Client: A tryptophan sits at one end of this site, beside an exposed phenylalanine. The target is BAG family molecular chaperone regulator 5, and the binder is a three-helix miniprotein of 67 residues.

Target: MGDLSFRPKAELQSLLTHLDQVDTAKNPCIREARRRAVVEVQAIITFLDLREALVCRQPGPAEHPSHRAVWMVLGSLSDLQAQVLGFDGKRADKSYMMLEELLTKQLLTLDAVDPQGDETTKMARKQAVKFAQNILNYLDMKTDEWEY

Starting binder: SSAEVMRLTDQLIDIRKQLIAEPDSVALYQQLIDVLKQLYAATDDPEVKSLAEQAIEKATRVKKLVQ

Computed backbone of the complex, before any changes:
């Protein structure tokens, strides 16, 4: 027991390393997967920060309108994100124009939110704006077709 | 793999959407944590790993707050 069905270990490891490097961050699928993950996990962090602030600041029936306003926009942005991810049309399509308009309305809604001096609301609003802008940028890039 | 990262990201989007509707669901926060741990293991990207760690820590804290 112990015959050698083998190839030199160093040569095999070098080949595997080279194949792995060919499947690098220059691959459009890998880059897009990374980009989508970054955007979503940032959205999760914003949601969690706002949720923690809501629970800690107002335990009870009376919530601050500014926290609720940002929370409602996060819900709308989550629905719009799902629609943008599923969008496969062109820039001239009516549905593209509707998605762009709805995202722009969410940005205007966020601009109108009065944080009332609450630092957590200011940060959540800023991050929600970044989230909305990332969705818009993705929609634009998706309809412009990626260059490789 | 990039296919697994994409699949896990889709799950995270869906869980976050459900949490917006049910912000007191301990089970949904636990599901979020579980999928974030899978994302951490599935990605080689250091930024995604760092964000996943932050999200896990925050989700764990929020889960305790809503229990």
């Amino acid at each position: 027991m112990g015959d050698l069905s083998f190839r030199p270990k160093a040569e095999l490891q070098s080949l595997l390393t080279h194949l792995d490097q060919v499947d690098t961050a220059k691959n459009p699928c890998i880059r897009e997967a990374r980009r989508r993950a970054v955007v979503e996990v940032q959205a999760i962090i914003t949601f969690l920060d706002l949720r923690e602030a809501l629970v800690c600041r107002q335990p009870g029936p009376a919530e601050h309108p500014s926290h609720r306003a940002v929370w409602m926009v996060l819900g709308s942005l989550s629905d719009l994100q799902a629609q943008v991810l599923g969008f496969d049309g062109k820039r001239a399509d009516k549905s593209y124009m509707m998605l762009e308009e709805l995202l722009t309305k969410q940005l205007l809604t966020l601009d109108a939110v009065d944080p009332q001096g609450d630092e957590t609301t200011k940060m959540a609003r800023k991050q929600a704006v970044k989230f909305a802008q990332n969705i818009l940028n993705y929609l634009d890039m998706k309809t412009d077709e990626w260059e490789y | 793999s990039s296919a697994e990262v994409m699949r896990l990201t889709d799950q995270l989007i869906d869980i976050r959407k459900q949490l917006i509707a049910e912000p007191d669901s301990v089970a949904l926060y636990q599901q979020l944590i579980d999928v974030l741990k899978q994302l951490y293991a599935a990605t080689d990207d250091p930024e995604v790993k760092s964000l996943a760690e932050q999200a896990i820590e925050k989700a764990t804290r929020v889960k305790k707050l809503v229990q």

Consultant: The structures are computed, and every verdict on binding is a prediction from a modelled interface, not a measurement. Mutations are always in the binder, and each trial is compared with the running best, initially the starting design.

Client: What about isoleucine in place of Lys58? This helix 3 lysine lies against the target's Ile45 and Leu48 and forms a salt bridge with Asp49.

Consultant: It is predicted to be harmless, but no gain, and is not kept. Of those partners, isoleucine retains only Leu48, so the salt bridge seems dispensable.

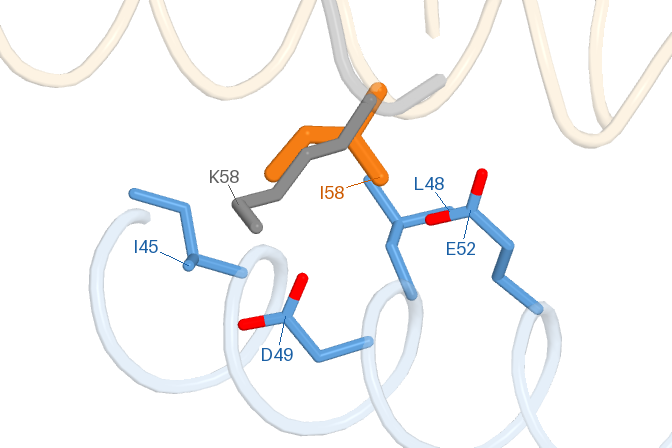
Isoleucine in place of Lys58 near Ile45, Leu48, Asp49 and Glu52, with the old side chain gray, the new one orange and target residues blue. These views use one predicted model apiece and draw its polar contacts as dashes; the text counts only contacts that most of the models share.

Client: And arginine in place of Ile13, with glycine in place of Ala55? Ile13, in helix 1, meets the target's Glu40; Ala55, in helix 3, grazes its Val41, Ile44, Ile45 and Leu48.

Consultant: The score is about level, so neither stays. Arginine adds contact with the target's Leu85 but no salt bridge to Glu40, and glycine remains marginal.

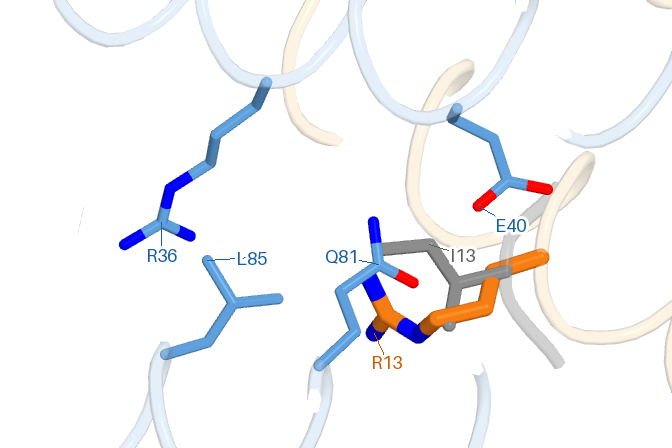
Arginine in place of Ile13, with target Arg36, Glu40, Gln81 and Leu85.

Client: Suppose we have lysine in place of Ser2, which touches the target's Ile30 from helix 1, and glutamate in place of Ala55?

Consultant: That is a far poorer predicted binder, with no reliable placement on the target. Glutamate may force a charge against the hydrophobic patch beside Ala55, though the lysine could contribute.

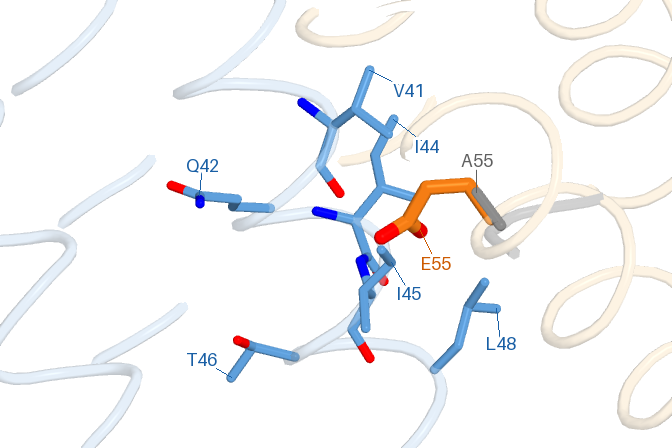
Glutamate in place of Ala55, overlaid on the earlier pose, near target Val41, Ile44, Ile45 and Leu48.

Client: How about tryptophan in place of Pro23, proline in place of Leu32 and isoleucine in place of Glu47? Pro23, in a loop, meets the target's Arg51 and Trp71; Leu32, in helix 2, its Ile44; and Glu47, in helix 3, its Arg34 and Val38.

Consultant: This is far inferior by the score, and its docking is too uncertain to read contacts from. Proline probably disrupts helix 2, but the trial cannot single it out.

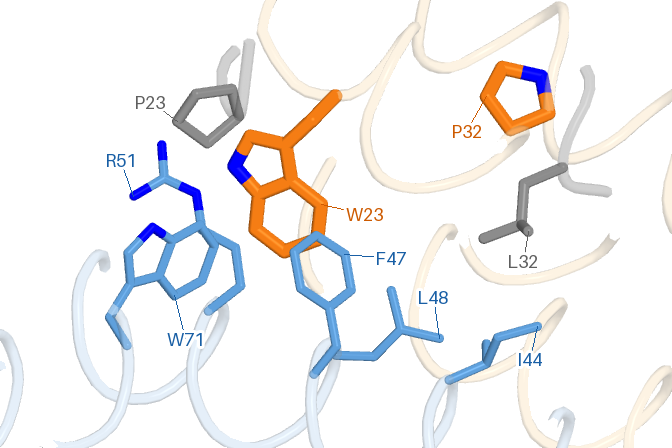
Tryptophan in place of Pro23 and proline in place of Leu32, overlaid on the earlier pose, near target Ile44, Phe47, Arg51 and Trp71.

Client: What of leucine in place of Arg16, tyrosine in place of Ile20 and isoleucine in place of Leu32? In helix 1, Arg16 pairs with the target's Glu40, hydrogen-bonds to Ser78 and Gln81, and lies against Ala43, Ile44, Phe47 and Phe131. Ile20 touches the target's Phe47, Leu74 and Gly75.

Consultant: The result is a better predicted binder and becomes the running best. Leu16 keeps the target's Ala43, Ile44 and Phe47, perhaps sparing the cost of burying a charge. Tyr20 extends to the target's Ser78 and Trp71, with a backbone hydrogen bond to the latter, while Ile32 still meets Ile44. The credit cannot be divided.

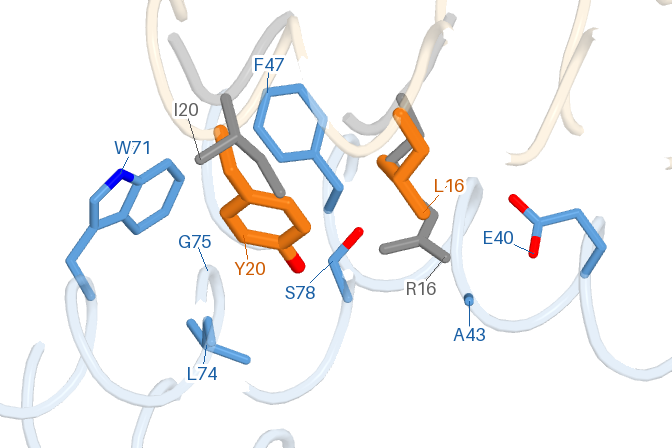
Leucine in place of Arg16 and tyrosine in place of Ile20, with target Ala43, Phe47, Trp71, Leu74 and Ser78.

Client: Then asparagine in place of Ile13, and leucine in place of Ile32? Ile13 now touches the target's Glu40, Ala82 and Leu85.

Consultant: Expect a stronger binder; both mutations carry forward. Asn13 hydrogen-bonds to the target's Glu40, plausibly replacing the polar partner that left with Arg16. The restored Leu32 reaches the target's Leu48 as well as Ile44, so either may be responsible.

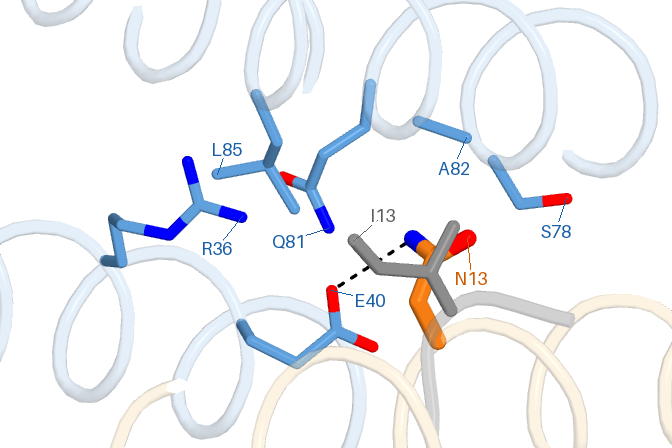
Asparagine in place of Ile13, with target Glu40, Gln81, Ala82 and Leu85.

Client: Consider isoleucine in place of Leu19, isoleucine in place of Leu32 and asparagine in place of Leu51. Leu19, in helix 1, rests on the target's Phe47; Leu51, in helix 3, covers its Val38, Val41 and Gln42.

Consultant: Together they are predicted to be very harmful. Ile19 keeps its partner, Ile32 loses the target's Leu48, and Asn51 retains only Val41. Since an earlier improvement included Ile32, I suspect the shorter, polar Asn51, which leaves a hydrophobic patch poorly covered.

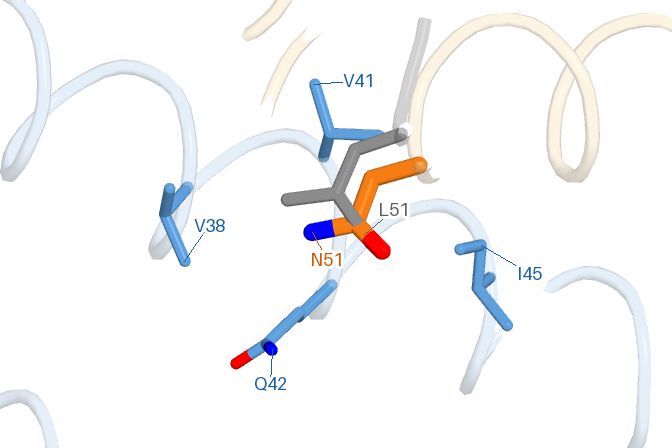
Asparagine in place of Leu51, with target Val38, Val41, Gln42 and Ile45.

Client: What does tyrosine in place of Asn13 do, given the asparagine's hydrogen bonding to the target's Glu40?

Consultant: Predicted binding hardly changes, and Asn13 stays. Tyrosine rests on the target's Glu40 and Leu85 and hydrogen-bonds to the Leu85 backbone, apparently an even trade.

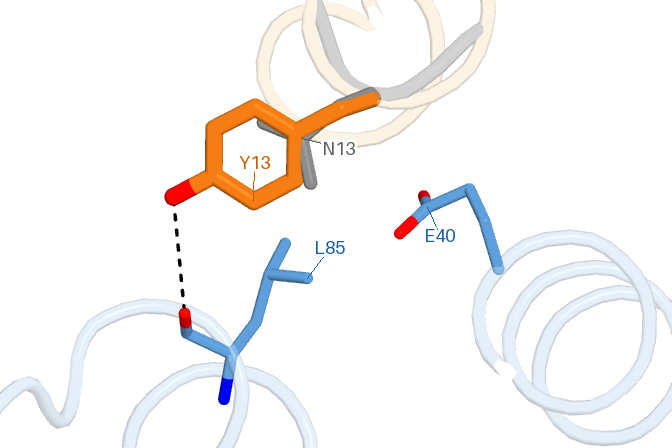
Tyrosine in place of Asn13, the old binder overlaid on the new pose, with target Glu40 and Leu85.

Client: And histidine in place of Leu16, which nestles among the target's Ala43, Ile44, Phe47 and Ser78?

Consultant: It is expected to be a much weaker binder. Histidine gains a hydrogen bond to the target's Glu40 but loses Ser78, and the binder's Leu12 and Asn13 give up some contact with Glu40. A rigid, polar ring probably fits this largely hydrophobic pocket badly.

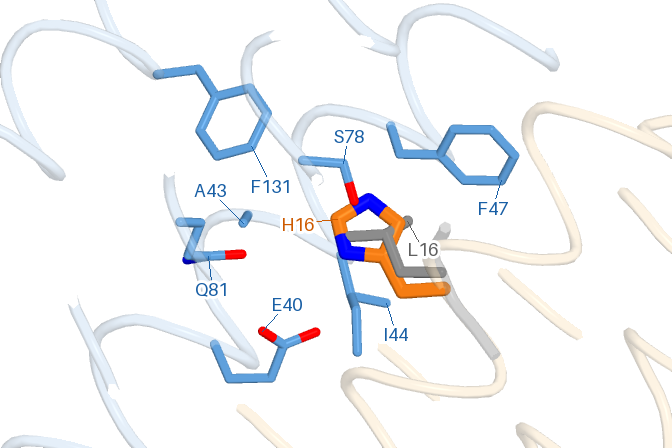
Histidine in place of Leu16, with target Glu40, Ala43, Ile44, Phe47 and Ser78.

Client: Take valine in place of Thr9, isoleucine in place of Asn13 and asparagine in place of Asp24. Thr9, in helix 1, touches the target's Arg36 and Glu40; Asp24, in the loop, forms a salt bridge with its Arg51.

Consultant: That set is inferior by the score. Val9 adds the target's Ala37, but Ile13 cannot hydrogen-bond to Glu40 as asparagine does, and Asn24 reduces the salt bridge to a hydrogen bond. Either polar loss could matter.

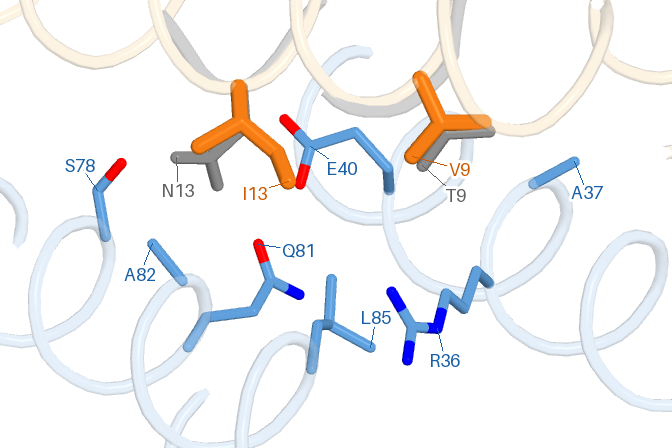
Isoleucine in place of Asn13 and valine in place of Thr9, with target Arg36, Ala37, Glu40, Ala82 and Leu85.

Client: What about arginine in place of Lys17, leucine in place of Tyr20 and valine in place of Leu65? Lys17, in helix 1, touches the target's Ser78 and pairs with Asp79. Tyr20 spans its Phe47, Trp71, Leu74, Gly75 and Ser78. Leu65, late in helix 3, only brushes its Glu52, Val55 and Cys56.

Consultant: This makes a poorer predicted binder. Arg17 keeps the salt bridge but not the packing, and Val65 has no lasting contact. Leu20 loses the target's Gly75 and Ser78 and the hydrogen bond to Trp71, so an underfilled groove is a plausible cause.

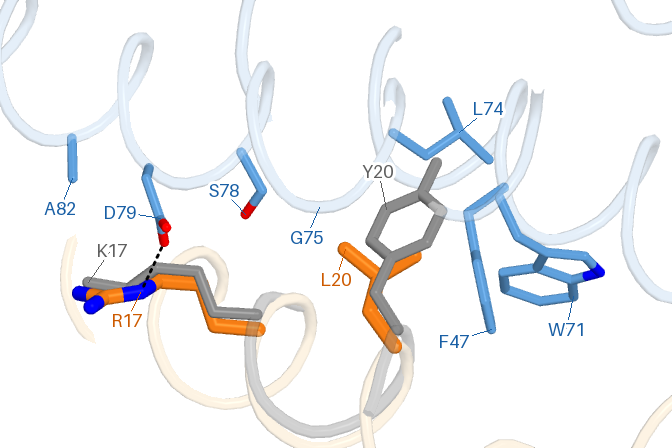
Leucine in place of Tyr20 and arginine in place of Lys17, with target Phe47, Trp71, Gly75, Ser78 and Asp79.

Client: And methionine in place of Asn13, the partner of the target's Glu40, with phenylalanine in place of Leu51, over its valines?

Consultant: The pair is predicted to be harmful. Met13 adds the target's Gln81 and Leu85, and Phe51 adds Ile45, yet hydrogen bonding to Glu40 disappears. Wider contact may not repay that loss, or the ring may be too bulky.

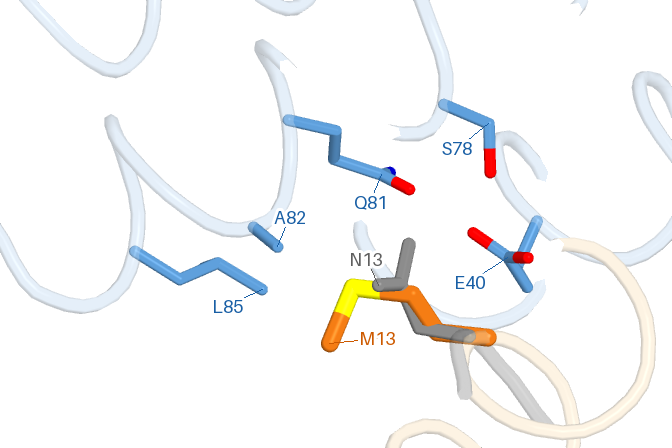
Methionine in place of Asn13, with target Glu40, Gln81, Ala82 and Leu85.

Client: How does lysine in place of Leu65 fare, where the leucine just skims the target's Glu52, Val55 and Cys56?

Consultant: It is superior by the score and becomes the running best. Lys65 forms a salt bridge with the target's Glu52, and the binder's Tyr29 gains a hydrogen bond to Arg51. A complementary charge likely suits this exposed edge better than an underused hydrophobic group.

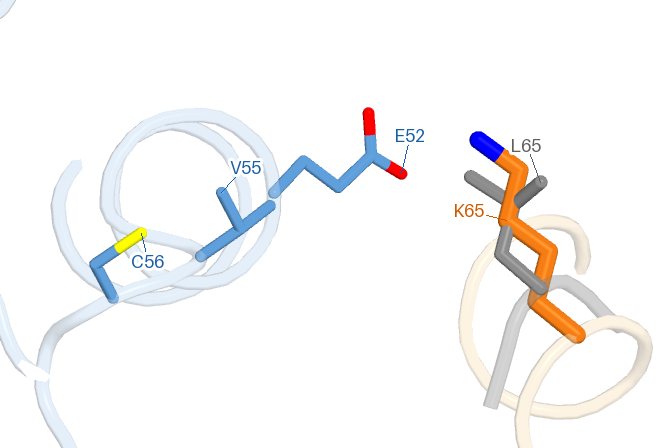
Lysine in place of Leu65, with target Glu52, Val55 and Cys56.

Client: Suppose we have glutamine in place of Tyr20, arginine in place of Tyr29 and phenylalanine in place of Leu36? Tyr20 fills the groove by the target's Trp71. In helix 2, Tyr29 meets the target's Phe47, Leu48 and Arg51, and Leu36 its Val41.

Consultant: Binding is expected to be far weaker. Gln20 hydrogen-bonds to the target's Ser78 but abandons Trp71, Leu74 and Gly75. Arg29 loses its packing and sits near the target's positive Arg51. Lost aromatic coverage and repulsion probably outweigh Phe36 reaching the target's Ile44.

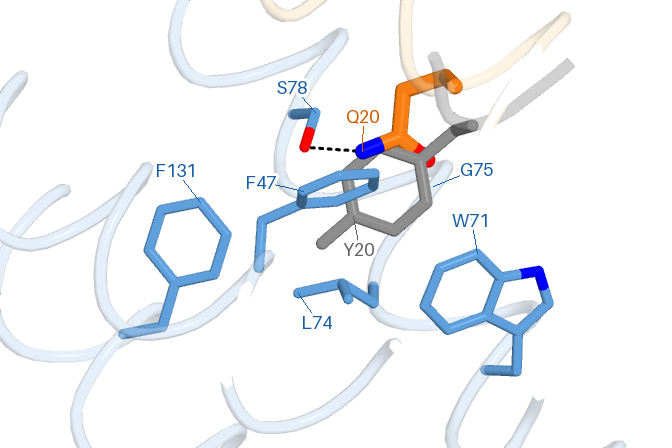
Glutamine in place of Tyr20, with target Phe47, Trp71, Leu74, Gly75 and Ser78.

Client: What of leucine in place of Ala59, which touches the target's Leu48 from helix 3?

Consultant: It is predicted to be harmless, without benefit, so alanine stays. Leucine meets the same residue while the binder's Tyr29 loses it, suggesting the bulk merely redistributes contact.

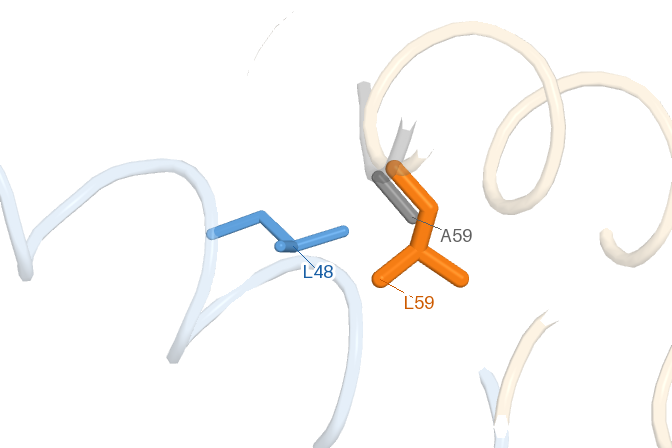
Leucine in place of Ala59, with target Leu48.

Client: And tyrosine in place of Leu16, in the pocket by the target's Ala43, with methionine in place of Leu51, over its Val38, Val41 and Gln42?

Consultant: That is a much poorer predicted binder. Met51 keeps the same partners. Tyr16 trades the target's Ala43 for Phe131, and the binder's Tyr20 loses Phe47 and Ser78. Crowding by the new ring seems likely, though it is not tested alone.

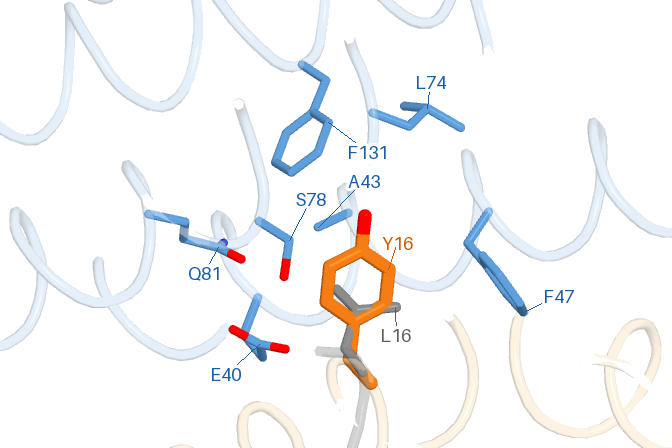
Tyrosine in place of Leu16, with target Ala43, Phe47, Ser78 and Phe131.

Client: Which design comes out best overall?

Consultant: The one that introduces Lys65, also carrying Asn13, Leu16 and Tyr20. It is a far better predicted binder than the start, with a confidently modelled interface.

Its sequence: SSAEVMRLTDQLNDILKQLYAEPDSVALYQQLIDVLKQLYAATDDPEVKSLAEQAIEKATRVKKKVQ

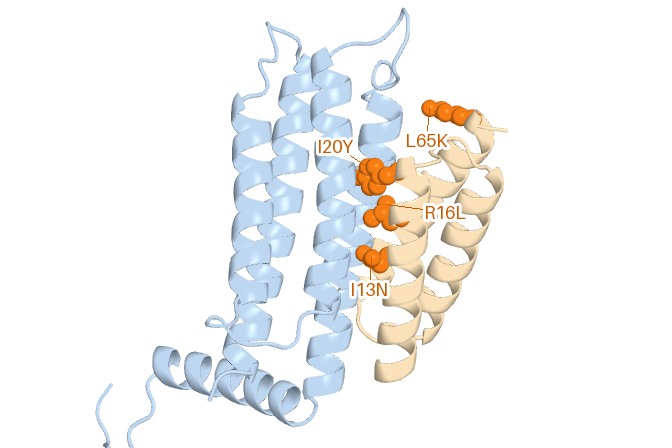
The final complex, target pale blue and binder pale orange, with side chains that differ from the start as orange spheres.

Client: So what does this target want from a binder?

Consultant: The predictions favor a hydrophobic center over the target's Val41, Ile44, Phe47 and Leu48. On the binder, that means a compact leucine at 16, tyrosine at 20 reaching toward the target's Trp71, Tyr29, and leucines at 32 and 51, though much of this evidence comes from combined mutations.

Around that center they favor a hydrogen-bonding side chain at 13, asparagine or tyrosine, and complementary charges: Lys65 for the target's Glu52 and, less certainly, Asp24 for its Arg51. Positions 58 and 59 tolerate the hydrophobic replacements tried.

They disfavor histidine at 16 and, more tentatively, tyrosine there, smaller side chains at 20, a positive charge at 29, asparagine at 51, glutamate at 55 and proline within helix 2.